Researcher: The target is the SIS domain of a putative glutamine--fructose-6-phosphate aminotransferase from Saccharomyces cerevisiae: WLTELRRAKRIIMIASKASFHSCLAARPIFEELMEVPVNVELALDFVDRNCCIFRNDVCIFVSRSGETTDTINALNYCIKKEAVTIGVVNCSGSSISRFTHCGVHTNTGPEKGIATTKSYTSQYIALVMIALWMSEDLVS

The starting nanobody, numbered sequentially like the target, is: EVQLVESGGGLVQPGRSLTLSCAASGFTDDDYLMGWYRQAPGKQRELVAAIFLDVTDYADSVKGRFTISRDNAKNSIYLQMNSLRPEDTALYYCAALDLDTGRRYWGQGTQVTVSS

The predicted pose of the binder on its target:
Amino acid sequence: WLTELRRAKRIIMIASKASFHSCLAARPIFEELMEVPVNVELALDFVDRNCCIFRNDVCIFVSRSGETTDTINALNYCIKKEAVTIGVVNCSGSSISRFTHCGVHTNTGPEKGIATTKSYTSQYIALVMIALWMSEDLVS
Amino acid sequence: EVQLVESGGGLVQPGRSLTLSCAASGFTDDDYLMGWYRQAPGKQRELVAAIFLDVTDYADSVKGRFTISRDNAKNSIYLQMNSLRPEDTALYYCAALDLDTGRRYWGQGTQVTVSS
């Protein structure tokens, strides 16, 4: 998948709730590292709009549980459009982890109630690590 | 100018442990993500561990075996590598990413060889 990921012409980050805000926080540095447009979408709105998916799009799904219904629906939409998909989840056995082409696990503990700073920062760092991995020059 | 100097590489037997150190200088603020990369012969360089503030993350291949840590007083980061395997053999690089500009800085690398 690495060759396909490094050919990306656009990144689409798809999430709900607190994970959406982690994506918004990571977008500027992700754009700087990748030098391609980065869109951040609410999962429900993304599916409802029937957003265009182009051949060289890479879709990143951010969900702490990996079981967020709206995010799973968006994932299925992107897979049907044959986009390359990346998951950022805490749970390795989750639906998003299992059905994305590749992924990063945040390994934060269970959360109750409103999302914490630890979950937000872990998702942010995971997104930055993905950008570093995708933008890596093999020689330098 | 940001400078990174690695140390602690060497030859070790499988199943043993090794600690890498990276001394950093020239930082203007705290907005740097620090990390360790590795490049094995004939392979692509890969990010294995990263740290920003108190938050860490790891590549799946090293998760549970490697631990990145930071000592702010010494301006240093460390990679504790446990349960080493022959496939961990690589040149290990310390790296810093300026989160404001996206500029990356690299050390010279330190060799880790895991062989019986």
């Amino acid at each position: 998948w690495l060759t396909e990921l490094r050919r990306a012409k656009r990144i689409i980050m798809i999430a709900s709730k607190a994970s959406f805000h982690s994506c918004l926080a990571a977008r500027p540095i992700f754009e700087e590292l990748m030098e391609v447009p980065v869109n951040v979408e609410l999962a429900l709105d993304f599916v409802d709009r029937n957003c265009c998916i182009f051949r060289n799009d890479v879709c990143i799904f951010v969900s702490r549980s990996g079981e967020t219904t709206d995010t799973i629906n968006a994932l299925n939409y992107c897979i049907k459009k044959e986009a390359v998909t990346i998951g950022v989840v805490n749970c390795s056995g989750s639906s998003i982890s299992r059905f994305t082409h590749c992924g990063v696990h945040t390994n934060t503990g269970p959360e109750k109630g409103i999302a914490t700073t630890k979950s937000y920062t872990s998702q942010y760092i995971a997104l930055v690590m993905i950008a570093l991995w995708m933008s890596e020059d093999l020689v330098s | 100018e940001v400078q990174l100097v690695e140390s602690g590489g060497g030859l070790v037997q499988p199943g043993r442990s090794l600690t890498l150190s990276c001394a950093a200088s020239g930082f203007t603020d705290d907005d740097y993500l620090m990390g360790w990369y590795r490049q094995a012969p004939g392979k692509q360089r890969e990010l294995v561990a990263a740290i920003f503030l108190d938050v860490t993350d790891y590549a799946d291949s090293v998760k549970g075996r490697f631990t990145i840590s930071r000592d702010n007083a010494k301006n240093s980061i460390y990679l504790q590598m446990n349960s080493l395997r022959p496939e961990d053999t690589a040149l290990y690089y310390c790296a810093a990413l300026d989160l404001d500009t996206g500029r990356r800085y690299w050390g010279q690398g330190t060799q880790v060889t895991v062989s019986s």

Modeller: All structures and outcomes here are computed predictions, not measurements.

Researcher: The first candidate is F52I, D57R, L97M and R104Q. What do the original residues touch?

Modeller: In CDR2, F52 rests on target I125 and D57 on target M129. In CDR3, L97 meets target L33 and L132, while R104 touches target L132 and forms a salt bridge with E136. The result is a predicted loss, so the starting design remains the baseline. No reliable pose emerges. Glutamine cannot keep the salt bridge, which may contribute.

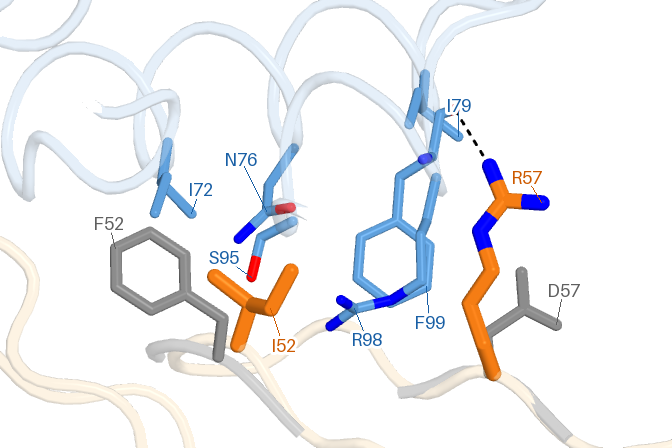
D57R and F52I near target I72, I79 and F99, with the old binder laid onto the new pose, old side chains gray, new ones orange and target residues blue. Here and below, any dashes link polar atoms that lie close in one sampled model; only those that persist from model to model count as bonds in the text.

Researcher: What about D31N, Y32Q and L33V in CDR1?

Modeller: Of these, only binder L33 has steady contacts, with target I125 and V128. The prediction is essentially unchanged, and the baseline stays. The pose is too uncertain to say what the new residues touch.

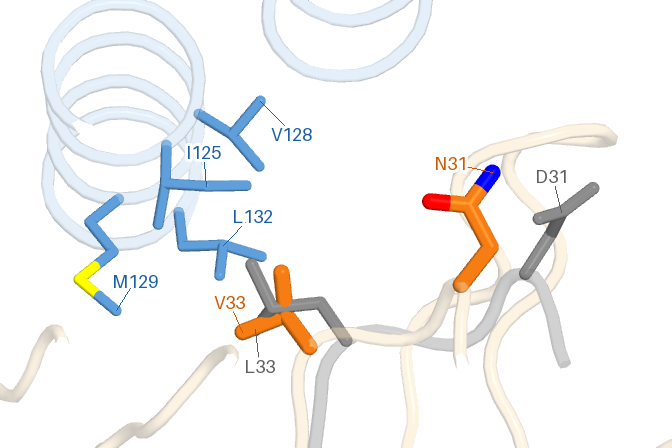
L33V and D31N, with target I125, V128, M129 and L132.

Researcher: And Y58I, T101H and R104Y?

Modeller: Y58 grazes target M129, T101 grazes target E32, and R104 holds target L132 and E136. This gives a predicted loss and is dropped. Losing the salt bridge is again a possible cause, but there is no dependable pose to support that.

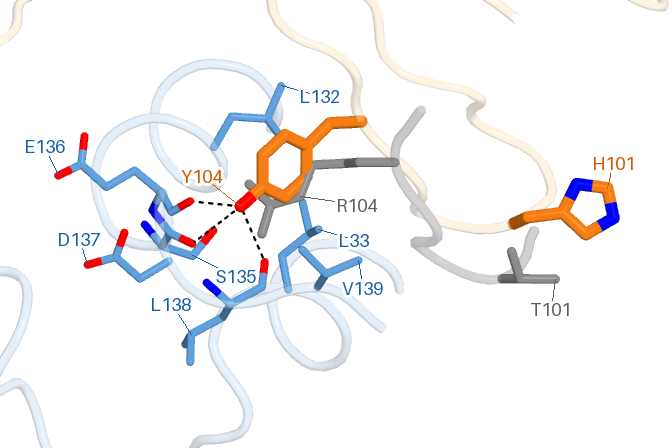
R104Y and T101H, with target L33, L132 and E136.

Researcher: How do V55I, D57S and G102A fare?

Modeller: In CDR2, V55 lies against target T121, S122 and I125, and D57 against target M129. In CDR3, G102 skims target I29, E32 and L33. Together the mutations bring a large predicted gain and become the baseline. The pose shifts: I55 covers target S122, I125 and M129, S57 keeps target M129 and hydrogen bonds to W133, and A102 settles on target I29 and E32. Adding nonpolar surface and removing a charge beside methionine probably suit these largely hydrophobic helices, though no single mutation can take the credit.

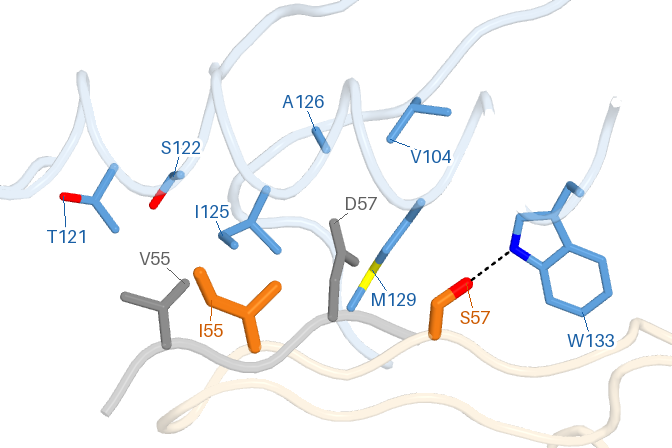
V55I and D57S, with target S122, I125, M129 and W133.

Researcher: What happens with T28P, F52G, L53G and I55L?

Modeller: Binder T28 and L53 have no stable partners, F52 touches target I125, and I55 touches target S122, I125 and M129. There is a slight predicted gain, and all four carry forward. L55 lies across target T106, I125, A126 and M129, G52 only brushes the surface, and P28 and G53 stay clear. The leucine's fit may offset the missing ring.

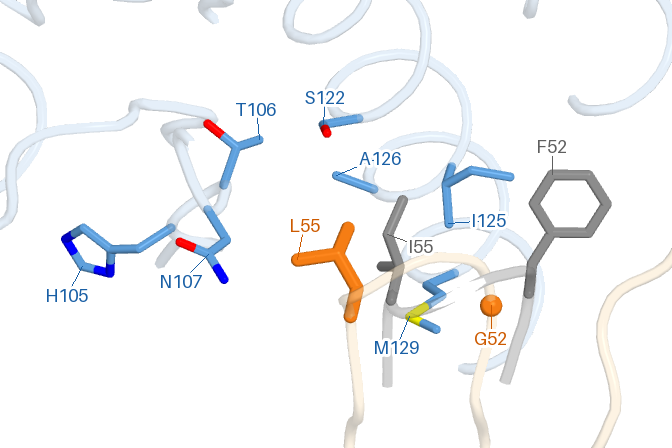
I55L and F52G, with target T106, I125, A126 and M129.

Researcher: Next is D30N, D31N, Y32Q and L55R.

Modeller: The three CDR1 residues make no lasting contact, while L55 covers target T106, I125, A126 and M129. The prediction holds level, so nothing is kept. R55 retains those partners and hydrogen bonds to the backbone of target H105 and T106. Its aliphatic stem may stand in for leucine, with the new bonds perhaps just repaying the cost of partly burying a charge.

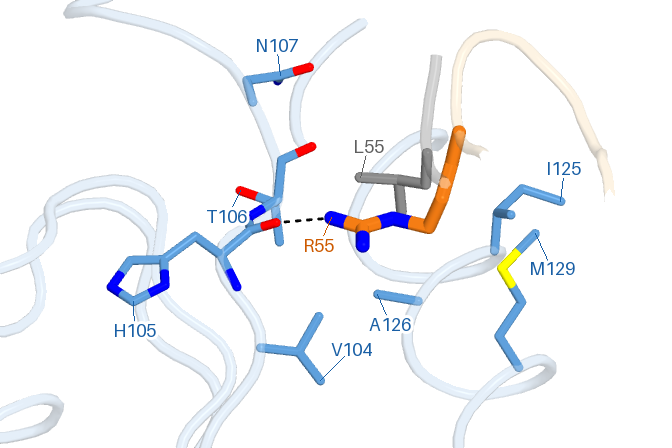
L55R, with target H105, T106, I125 and M129.

Researcher: What of L33V, L55I and R103K?

Modeller: Binder L33 touches target I125, V128 and M129, L55 occupies the patch just described, and R103 has no steady partner. Neither gain nor loss is predicted, and the baseline stands. V33 makes only glancing contacts, I55 trades target T106 for S122, and K103 stays free. Both nonpolar sites seem to tolerate similar side chains.

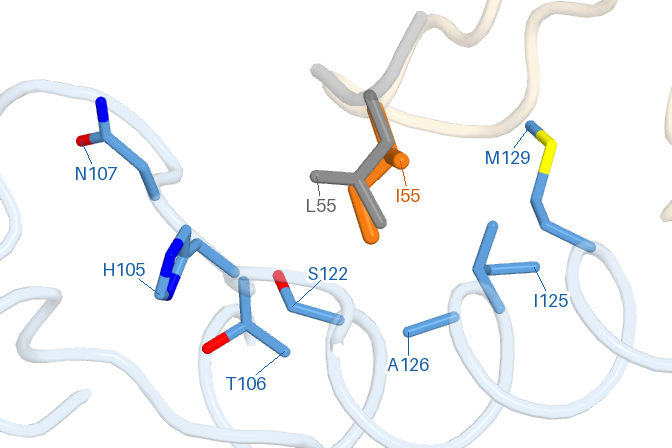
L55I, with target T106, S122, I125 and M129.

Researcher: And D30N, G52Y and A102P?

Modeller: D30 is off the interface, G52 brushes target I125 and M129, and A102 sits on target I29 and E32. A slight predicted loss leaves the baseline in place. Y52 reaches target I125, P102 keeps alanine's partners, and N30 stays free. Framework L47 loses its packing and backbone hydrogen bond with target E136, so the rigid proline may alter how the binder sits.

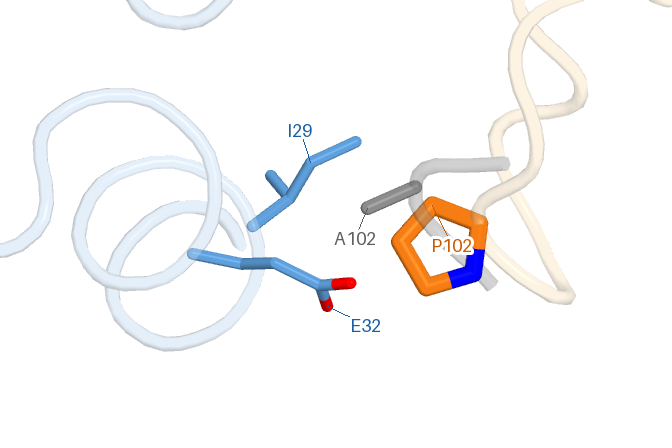
A102P, with target I29 and E32.

Researcher: Suppose G52Y comes with L33V and L55I.

Modeller: All three old residues meet target I125 and M129, the glycine only faintly. The predicted result is about the same, and none is adopted. Y52 rests on target I125, V33 makes light contact, and I55 covers target S122, I125 and M129. Tyrosine seems tolerated, which casts suspicion on the proline in the previous candidate.

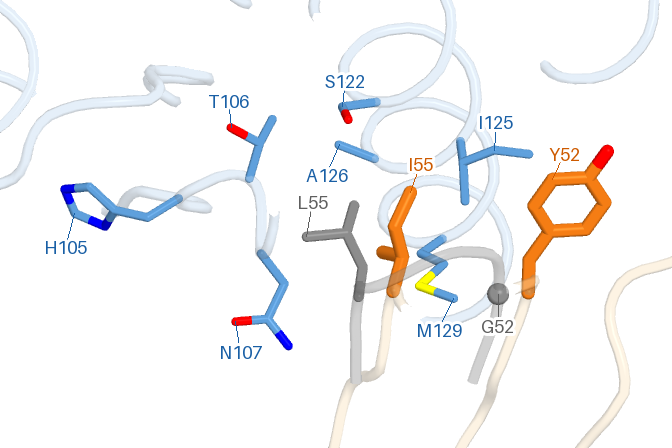
L55I and G52Y, with target S122, I125 and M129.

Researcher: What do D30N, L33V and D100N do?

Modeller: Neither aspartate has a steady contact, and binder L33 lies on target I125, V128 and M129. A slight predicted gain makes this the baseline. V33 meets target I125, M129 and L132, while both asparagines stay unengaged. Valine has also appeared in neutral candidates, so the contacts do not clearly explain the gain.

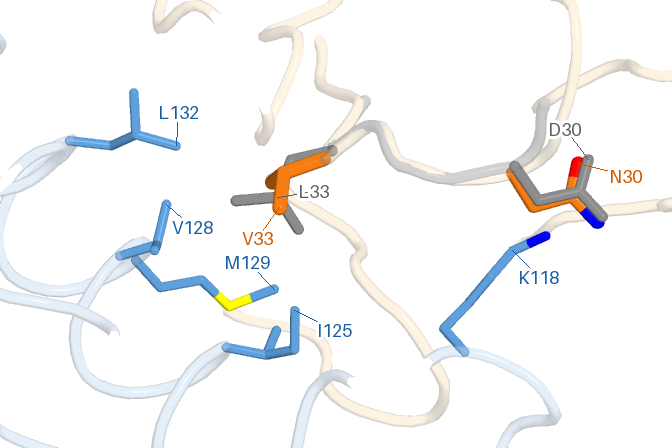
L33V and D30N, with target I125, V128, M129 and L132.

Researcher: From there, what about D31N, L55I and the reversal N100D?

Modeller: Only L55 engages the target, at T106, I125, A126 and M129. The prediction hardly moves, and the baseline holds. I55 again exchanges target T106 for S122, and the other two remain free. Binder D54 gains a salt bridge to target K118, with no evident net benefit.

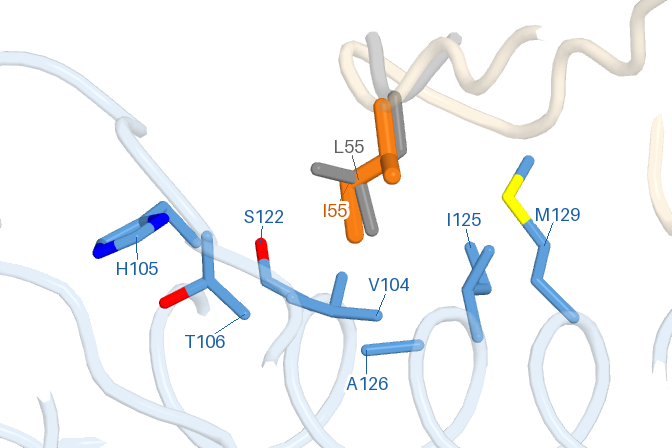
L55I, with target T106, S122, I125 and A126.

Researcher: And D31N and N100D with A102G?

Modeller: Here only A102 has steady partners, target I29 and E32. The candidate shows a predicted loss and is set aside. G102 loses that contact, and binder L97 comes off target I29 and L33. Since the other two mutations also appear in the preceding neutral candidate, the missing methyl group is the likely cause.

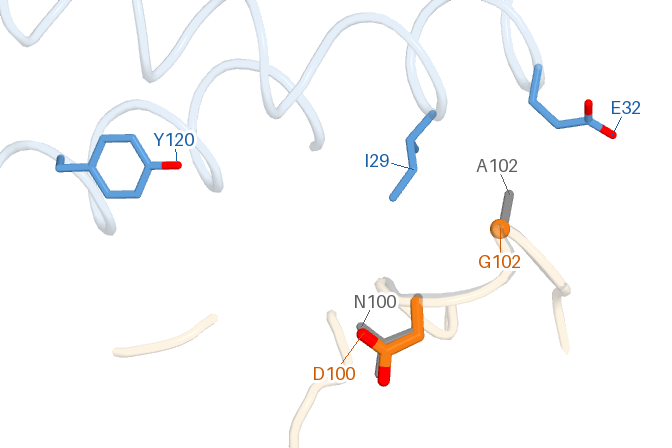
A102G and N100D, with target I29, E32 and Y120.

Researcher: How about D31N, D54E, L55I and N100D?

Modeller: L55 sits on its usual patch around target I125, and the others lack stable contacts. No real change is predicted, so the baseline continues. E54 just reaches target N107, and I55 covers target S122, I125, A126 and M129. Position 54 is probably too peripheral for a longer acid to matter.

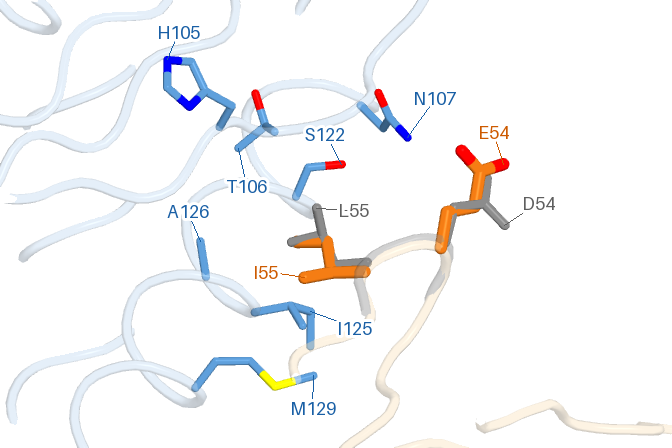
L55I and D54E, with target N107, S122, I125 and M129.

Researcher: What comes of N30Y, V33Y, D98M and A102K?

Modeller: N30 is free, V33 touches target I125, M129 and L132, D98 grazes target I29, and A102 rests on target I29 and E32. The predicted loss is large, and the candidate is discarded. Y33 adds target V128 and a hydrogen bond to the I125 backbone, K102 adds target P28, and Y30 and M98 find no steady partner. Framework L47 leaves target L132. Bulk at two closely packed sites may disturb the fit despite the added contacts, though any of the four could contribute.

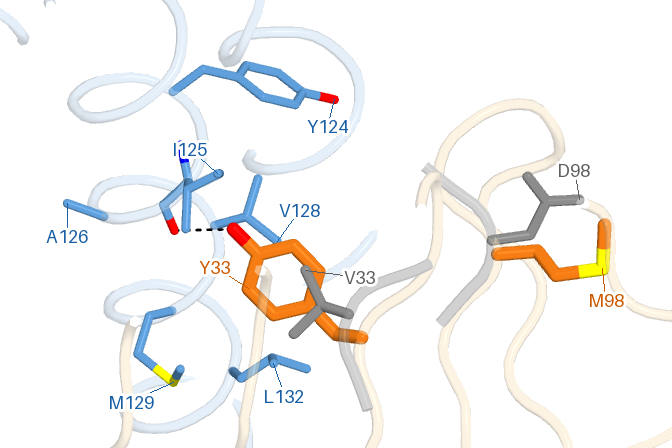
V33Y and D98M, with target I125, V128, M129 and L132.

Researcher: Then D29W, D31L, T56N and A59M?

Modeller: The aspartates are off the interface, T56 skims target M129, and A59 touches target W133. This is neutral in the prediction and is not retained. M59 keeps alanine's partner, and the rest make no lasting contact. Hydrophobic side chains presumably add little where they miss the target.

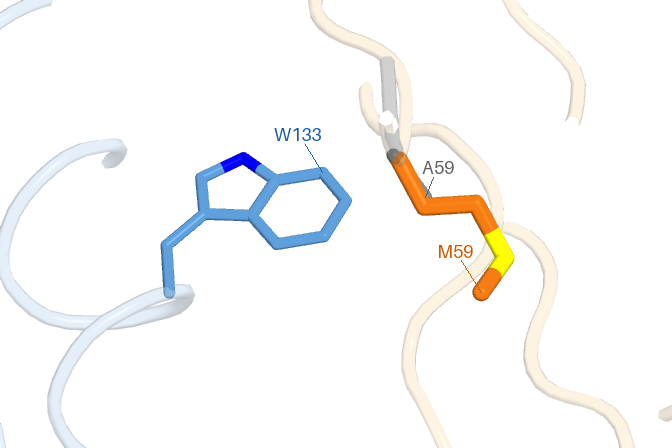
A59M, with target W133.

Researcher: What about N30Q, G53A and S57Y?

Modeller: N30 and G53 are unengaged, while S57 lies against target W133 and hydrogen bonds to it. A predicted loss follows, and the baseline is unchanged. Y57 still touches the tryptophan but loses the bond, and binder A59 loses contact with it. A53 brushes target I125, and Q30 stays free. The tyrosine ring may be too large here.

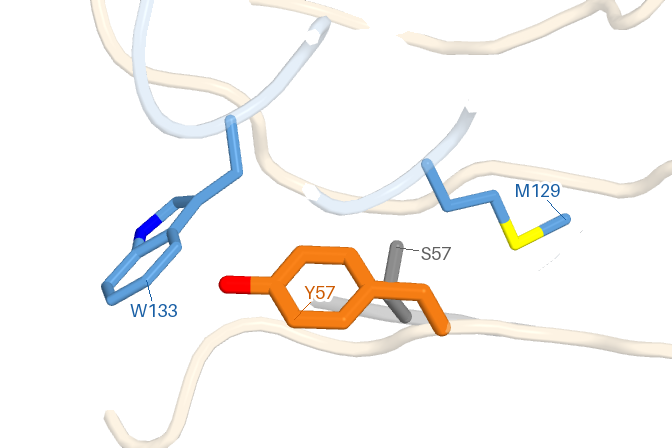
S57Y, with target M129 and W133.

Researcher: And A50I, G53F and S57V?

Modeller: A50 grazes target M129, G53 is free, and S57 bonds to target W133. The prediction comes out even, so none carries forward. I50 meets target M129 and L132, V57 meets target M129, and F53 spreads over target E111, I114, T116, Y120 and I125. This new packing may be offset by losing the serine's bond and the contact between binder L47 and target L132.

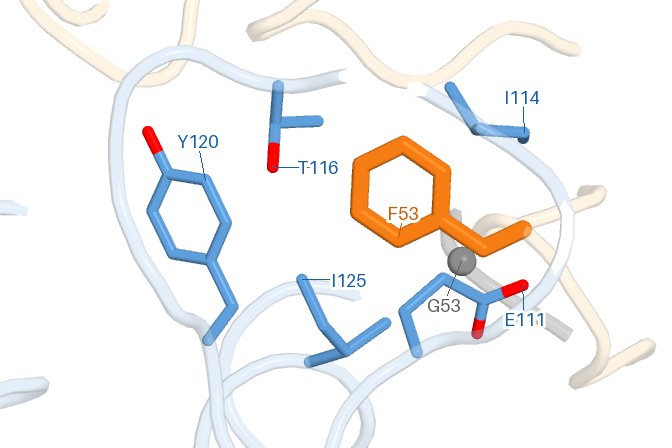
G53F, with target E111, I114, T116, Y120 and I125.

Researcher: How do D31N, G52Y, L55I and N100D compare?

Modeller: G52 skims target I125 and M129, L55 covers those plus target T106 and A126, and the others are free. With no appreciable predicted change, the baseline remains. Y52 touches target I125, while I55 meets target T121, I125 and M129 and forms a backbone hydrogen bond to S119. Binder V33, S57 and L97 each give up packing, suggesting an even trade.

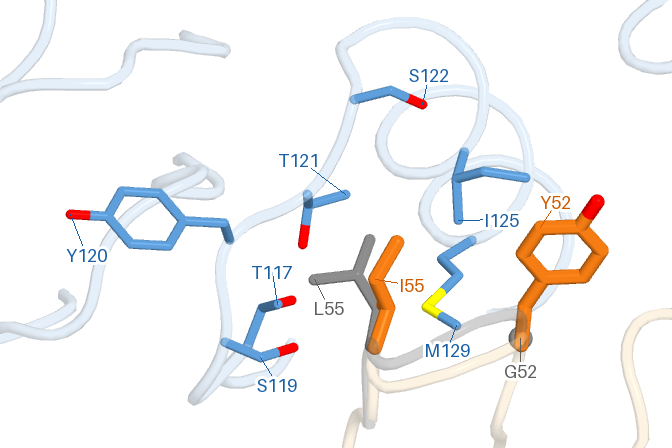
L55I and G52Y near target S119, T121, I125 and M129, with the old binder laid onto the new pose.

Researcher: What about D54E, L55I, N100D and A102P?

Modeller: D54 and N100 lack steady partners, L55 occupies its usual patch, and A102 touches target I29 and E32. The outcome is a predicted loss, so these are not kept. E54 stays free, I55 swaps target A126 for S122, and D100 gains a salt bridge to target K118 and a hydrogen bond to Y120. However, P102 keeps only target I29, and binder L47 again loses target E136. Proline is the likeliest cause, because the other three appear together in a neutral candidate.

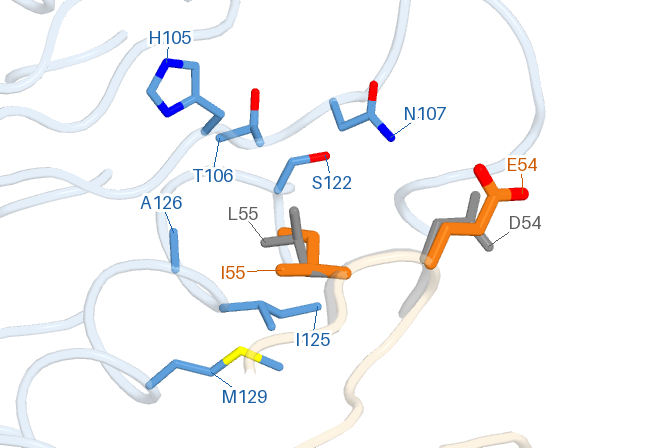
L55I and D54E, with target T106, S122, I125 and M129.

Researcher: Which design is best overall?

Modeller: The one carrying T28P, D30N, L33V, F52G, L53G, V55L, D57S, D100N and G102A: EVQLVESGGGLVQPGRSLTLSCAASGFPDNDYVMGWYRQAPGKQRELVAAIGGDLTSYADSVKGRFTISRDNAKNSIYLQMNSLRPEDTALYYCAALDLNTARRYWGQGTQVTVSS

It shows a large predicted gain over the start, with moderate confidence in the modelled interface.

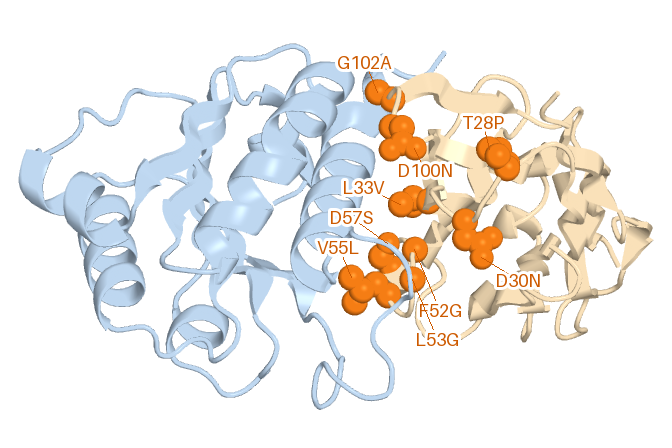
The final complex, with the target pale blue, the binder pale orange and side chains that differ from the start as orange spheres.

Researcher: What does this target want from a binder?

Modeller: The predictions favor compact, mostly nonpolar side chains against its helices. Binder position 33 suits valine or leucine near target I125 and M129. Position 55 needs aliphatic surface over the same pair, with leucine, isoleucine and even arginine faring similarly. Position 57 favors something small, such as serine bonding to target W133, and position 102 favors alanine against target I29 and E32. Binder L97 and L99 extend the packing over target I29, L33, Y124, V128 and L132, while framework L47 holds target L132, W133 and E136.

Candidates with glycine, proline or lysine replacing binder A102, tyrosine at 33 or 57, or a replacement for R104 all show predicted losses, although each includes other mutations. Extra peripheral contacts bring no clear benefit, so the predictions favor preserving the close fit on these helices over reaching for more surface.